Scientist: Our target, a CARD domain-containing protein from Sparus aurata, offers a mostly helical site where leucines and tyrosines lie among charged side chains. How does a helical minibinder cover the greasy parts while accommodating the charges?

The target sequence is MFTNNRCYSNSSCIFVSLGTPTNIYLLLYSDEHFVDKHQSDLIKRVSNIQPILDELLRQNVIQQESYDKIKTLPTAGEKIRELISGPLKSSGVQGKDIFYEILIENEPRLIQDLKRMDAEVSKSWLHKSL

The starting binder is NDEDEAEELKKDEAIIMEAMFMMRKAMKRIKKAKADGDKEKMYDIILEALEKLRDKINSIKNDKLKKRLKRMALKFANEIKKAAN

Colleague: It begins with its second and third helices against the site. All the structures and outcomes here are computed predictions, untested by experiment.

Scientist: Take L74K, in the binder's third helix, where the leucine rests against the target's Y25.

Colleague: The modelled interface improves, and this mutant becomes the incumbent, the design to beat. K74 still lies against Y25. Lysine's carbon stem may cover the ring while its charged tip suits the surrounding water.

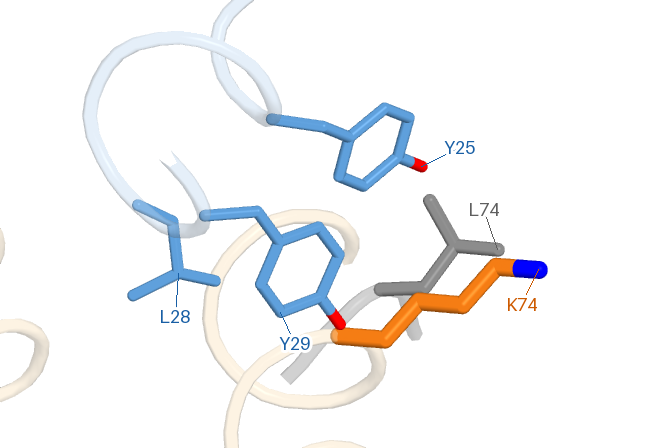
Binder replacement L74K beside target Y25, L28 and Y29, with the old side chain gray, the new one orange and target residues blue. In every panel, a dashed line is a polar contact in that particular model; the text goes by what most predictions agree on, which may be fewer bonds.

Scientist: What about K70N? That lysine leans on the target's Y29 and hydrogen-bonds to it through its own backbone.

Colleague: It is less likely to bind, by the model, so K70 stays. The mutant has no reliable placement on the target. Asparagine may be too short and polar to cover the ring.

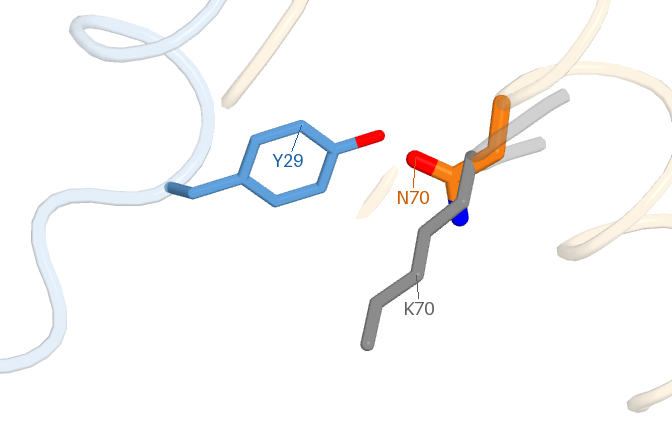
Binder replacement K70N near target Y29.

Scientist: In the second helix, Y43 covers the target's H127 and L130. How does Y43A fare?

Colleague: It is expected to be a weaker binder and is dropped. The model cannot settle on a complex, plausibly because a methyl group leaves that patch uncovered.

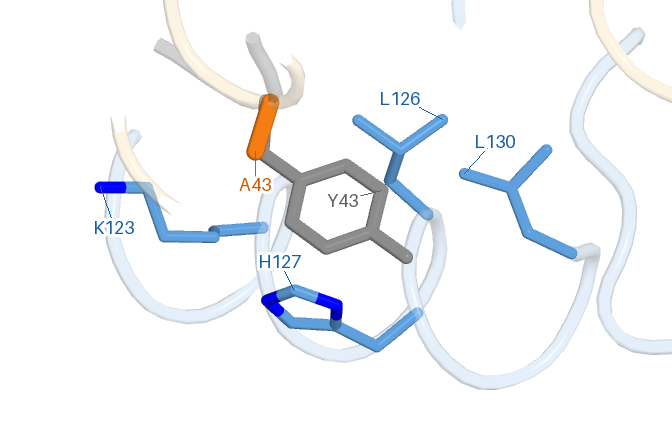
Binder replacement Y43A with target K123, L126, H127 and L130.

Scientist: And I57Y, further along that helix, where isoleucine only grazes the target's L28?

Colleague: The modelled interface deteriorates, so I57 remains. The binder's position becomes uncertain. A bulky ring might crowd its neighbours, but so faint an original contact explains little.

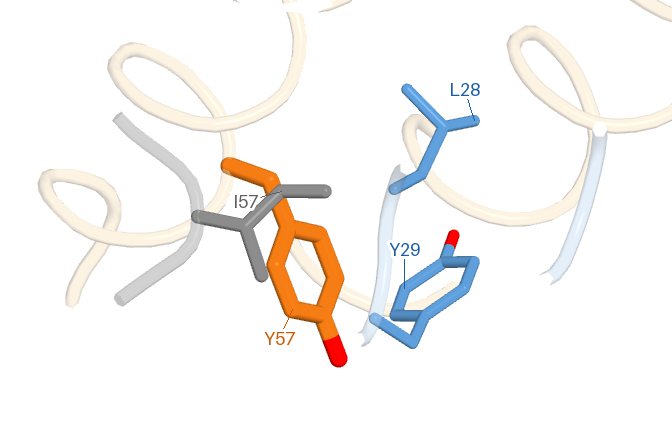
Binder replacement I57Y near target L28 and Y29.

Scientist: Consider N1S/K70M/A73G/N78D. N1, in a loop, has no lasting target contact. In the third helix, K70 holds the target's Y29, A73 touches L28 and N78 hydrogen-bonds to Y25.

Colleague: This mutant is more likely to bind, by the model, and all four replacements carry forward. M70 preserves both the packing and the backbone bond to Y29, while D78 keeps the bond to Y25 and now also packs against it. G73 only brushes L28 and Y29, and S1 stays uninvolved. A closer fit around the tyrosines could be responsible, though no replacement can be credited alone.

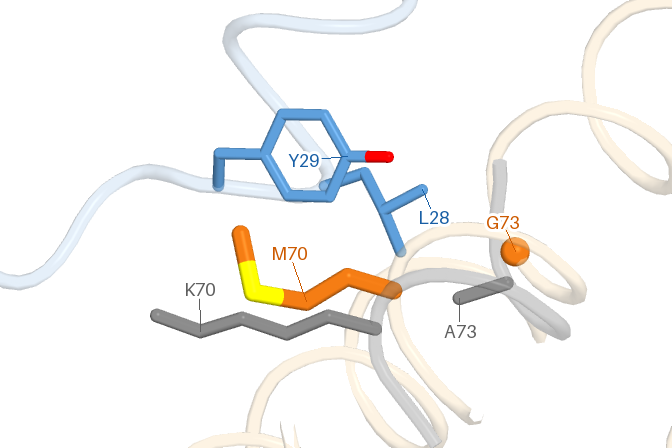
Binder replacements K70M and A73G with target L28 and Y29.

Scientist: What of I46A/L47M/L53F/M70E? In the second helix, I46 meets the target's L126, L47 meets A119 and S122, and L53 meets L28. M70 sits on Y29.

Colleague: The modelled interface deteriorates sharply, and the incumbent stands. No dependable arrangement emerges. Lost cover on L126, crowding at L28 or a charge beside Y29 could each contribute.

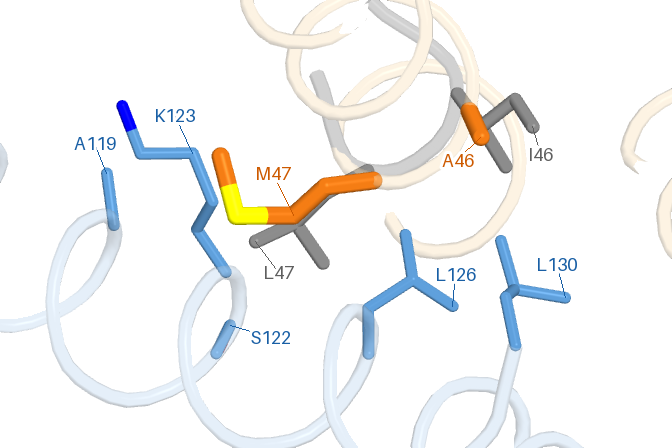
Binder replacements L47M and I46A with target A119, S122, K123, L126 and L130.

Scientist: The binder's R54 stretches from the second helix across the target's L28 and S30. What does R54N do?

Colleague: It is expected to be a much weaker binder, so arginine stays. The model finds no convincing fit. Asparagine probably lacks the reach to span L28 and the adjoining loop, and it also gives up the positive charge.

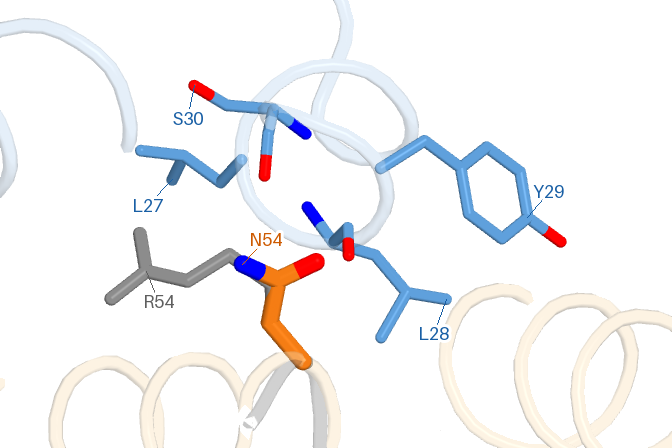
Binder replacement R54N, overlaid on the incumbent's pose, with target L27, L28, Y29 and S30.

Scientist: Take Y43I/L53R/D78H/A84K. Y43 now contacts the target's K123, L126, H127 and L130. L53 touches L28, D78 bonds to Y25, and A84, ending the third helix, touches L130.

Colleague: By the model, it is far less likely to bind, and it is set aside. Its placement is unresolved. Putting charges against the target's leucines at binder positions 53 and 84 may be costly, but the four effects cannot be separated.

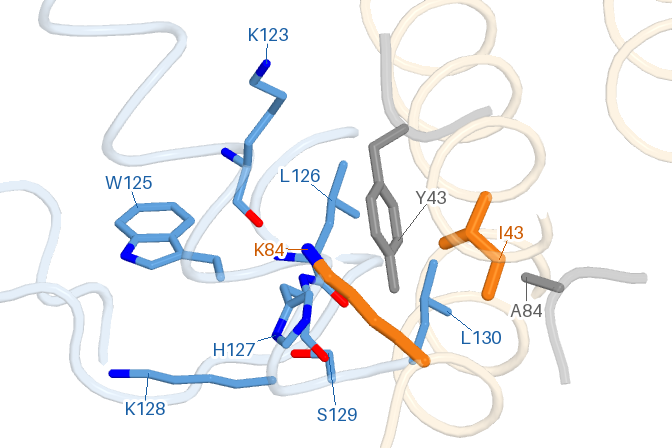
Binder replacements Y43I and A84K, overlaid on the incumbent's pose, with target K123, L126, H127 and L130.

Scientist: How about R54Y, exchanging the arginine over the target's L28 and S30 for a ring?

Colleague: The modelled interface deteriorates greatly, leaving R54 in place. Again there is no trustworthy complex. With both asparagine and tyrosine faring badly, I infer that the position needs flexible length, positive charge or both, rather than simply bulk.

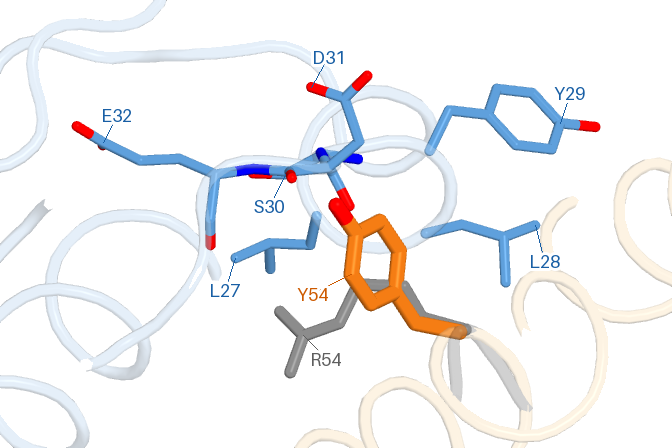
Binder replacement R54Y, overlaid on the incumbent's pose, with target L28, Y29, S30, D31 and E32.

Scientist: What happens with Y43I/N58R? Y43 covers the target's patch from K123 to L130, and N58, in the same helix, skims S30 and D31.

Colleague: This one is expected to be a stronger binder and takes over as incumbent. I43 retains the tyrosine's partners. R58 packs against D31 and hydrogen-bonds to the backbone of S30 and E32. The binder's K39 gains contact with H127, while its E40 loses a salt bridge to K123 and R54 leaves S30. Arginine plausibly suits this acidic loop, although the pair shares the credit. Evidently I43 is acceptable in this company.

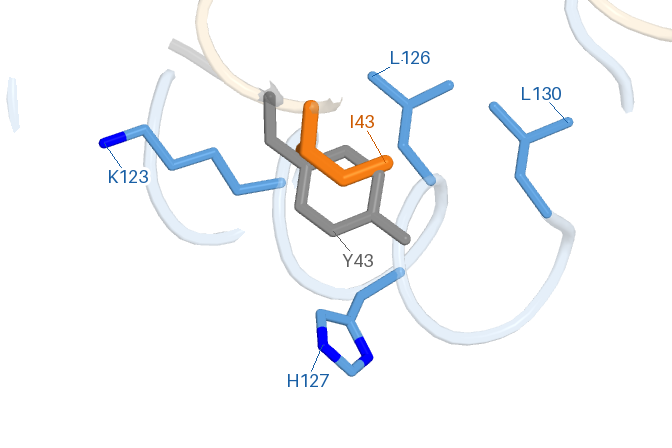
Binder replacement Y43I with target K123, L126, H127 and L130.

Scientist: Then K39F/A77Q? K39, in the second helix, rests on the target's H127 and bonds to its backbone. A77, in the third, sits against I24 and Y25.

Colleague: That mutant is much less likely to bind, by the model, and is discarded. F39 touches H127 but cannot supply the hydrogen bond. Q77 reaches L28 as well as I24 and Y25. The binder's E40 regains its bridge to K123, but L47 loses A119 and K74 loses a backbone bond to Y29. The missing bond at H127 may matter, or glutamine may wedge the helix away from a snug, greasy spot.

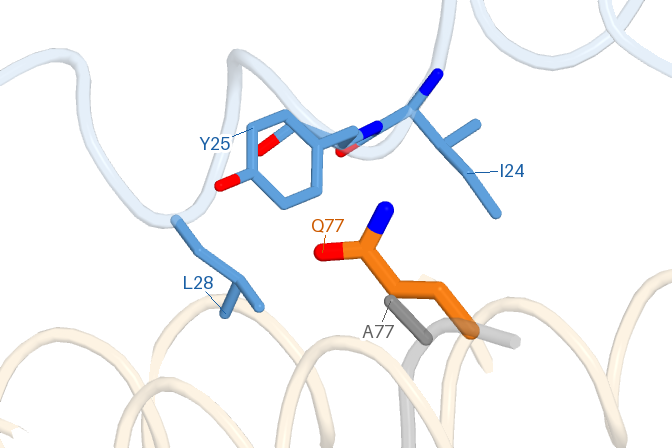
Binder replacement A77Q with target I24, Y25 and L28.

Scientist: And K81I? This third-helix lysine lies on the target's I24 and hydrogen-bonds to Y25.

Colleague: The modelled interface is essentially no better or worse, so the incumbent keeps K81. I81 still touches I24, now joined by the binder's I80, but the bond to Y25 is gone. Extra nonpolar contact may offset that loss.

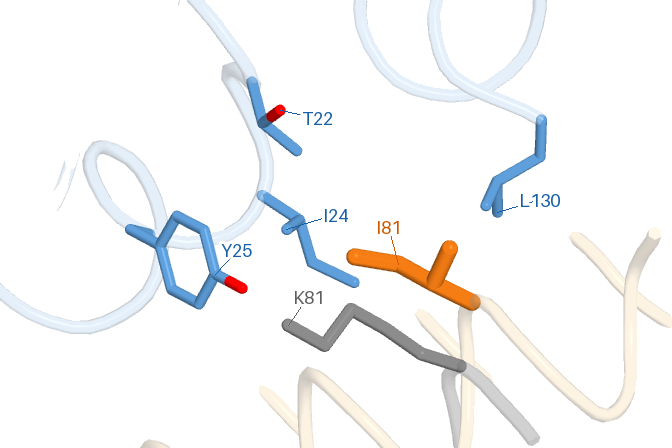
Binder replacement K81I with target T22, I24, Y25 and L130.

Scientist: Consider E40D/L47Y in the second helix. E40 hardly reaches the target's H127, while L47 contacts A119, S122, K123 and L126.

Colleague: The modelled interface improves, and both replacements join the incumbent. D40 remains marginal. Y47 lies on A119, S122 and K123, without L126. Further along, the binder's R54 takes over the bonds to the S30 and E32 backbone from R58, which now forms a salt bridge with the target's D97. Tyrosine may suit this partly polar surface, and the rearranged arginines may help, but neither replacement is isolated.

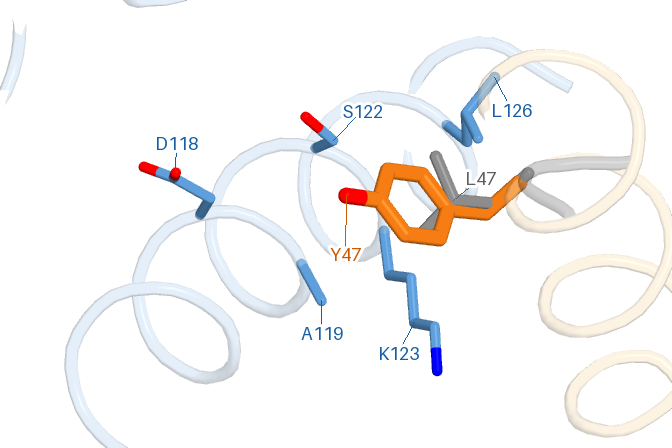
Binder replacement L47Y with target D118, A119, S122, K123 and L126.

Scientist: What about I43L/E51Y/R54K/R58S, all along that helix? I43 covers the target's K123, L126, H127 and L130, and E51 pairs with K115. R54 lies on L28 and bonds to the loop backbone, while R58 pairs with D97.

Colleague: A much weaker binder is expected, so none is kept. L43 retains only L126 and H127, and Y51 scarcely meets K115. K54 keeps L28 and the bond to S30 but loses E32, and S58 makes no lasting contact. Losing the salt bridges along with some packing is a likely cause.

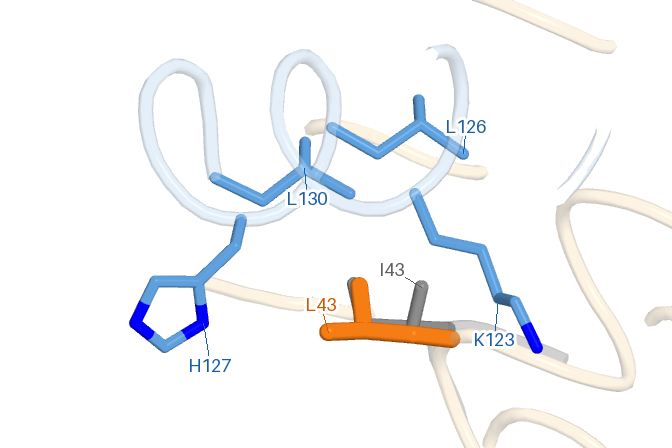
Binder replacement I43L with target K123, L126, H127 and L130.

Scientist: In the binder's first helix, A14 has no persistent contact with the target. What does A14R bring?

Colleague: It is about as likely to bind, by the model, and the incumbent is unchanged. R14 finds no steady partner either, presumably because it sits too far from the site.

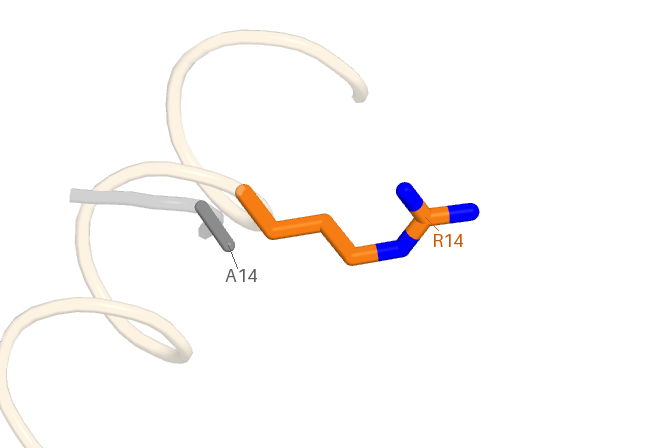
Binder replacement A14R, with no target residue near enough to draw.

Scientist: And I43Q/L53D/K81M/A84L? I43 covers the patch around the target's L126, L53 touches L28, K81 engages I24 and Y25, and A84 touches L130.

Colleague: The modelled interface deteriorates severely, and the mutant is rejected. The binder has no well-defined position. Polar groups at 43 and 53 would face leucines, which seems unfavorable, though the other replacements may contribute.

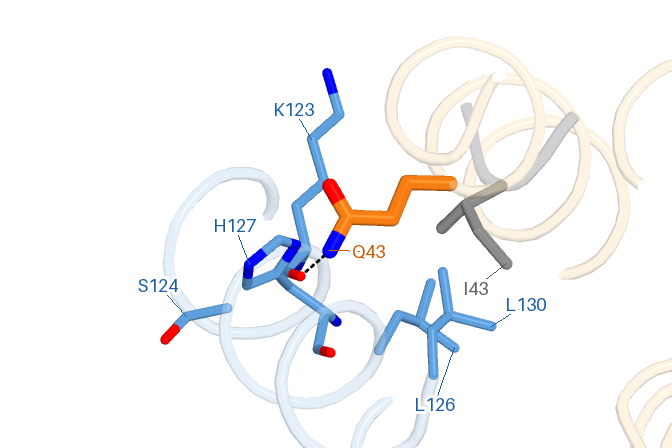
Binder replacement I43Q with target K123, S124, L126, H127 and L130.

Scientist: Which design comes out best overall?

Colleague: The one carrying N1S/E40D/Y43I/L47Y/N58R/K70M/A73G/L74K/N78D. It has a confidently modelled interface and is expected to be a far stronger binder than the starting design.

Its sequence is SDEDEAEELKKDEAIIMEAMFMMRKAMKRIKKAKADGDKDKMIDIIYEALEKLRDKIRSIKNDKLKKRLMRMGKKFADEIKKAAN

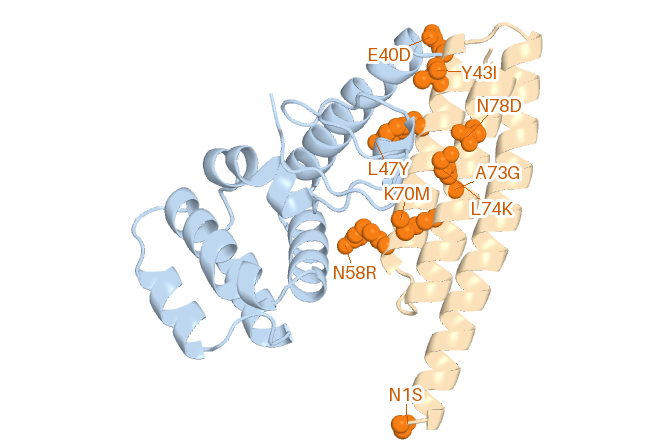
The final complex, with the target pale blue, the binder pale orange and side chains that differ from the start as orange spheres.

Scientist: So what does this target want from a binder?

Colleague: The predictions favor nonpolar cover for its leucines and isoleucine. The binder's I43, I46 and A84 cover the L126 and L130 patch, L50 and L53 meet L28, and small A77 fits against I24 and Y25. Position 43 accommodates isoleucine or tyrosine, and Y47 lies over A119 and S122. Beside the target's Y25 and Y29, the predictions favor long, flexible side chains such as M70 and K74, with D78 bonding to Y25.

Around that core they favor arginine at binder position 54 for L28 and the loop backbone, and matched charges: the binder's R58, E51 and D44 opposite the target's D97, K115 and K123. The binder's K39 adds a bond to the backbone of H127.

They disfavor alanine at 43, asparagine at 70, tyrosine at 57, and asparagine or tyrosine at 54. Charge at 53, a larger residue at 77 and removal of the salt bridges also look risky, though that evidence comes only from combined replacements.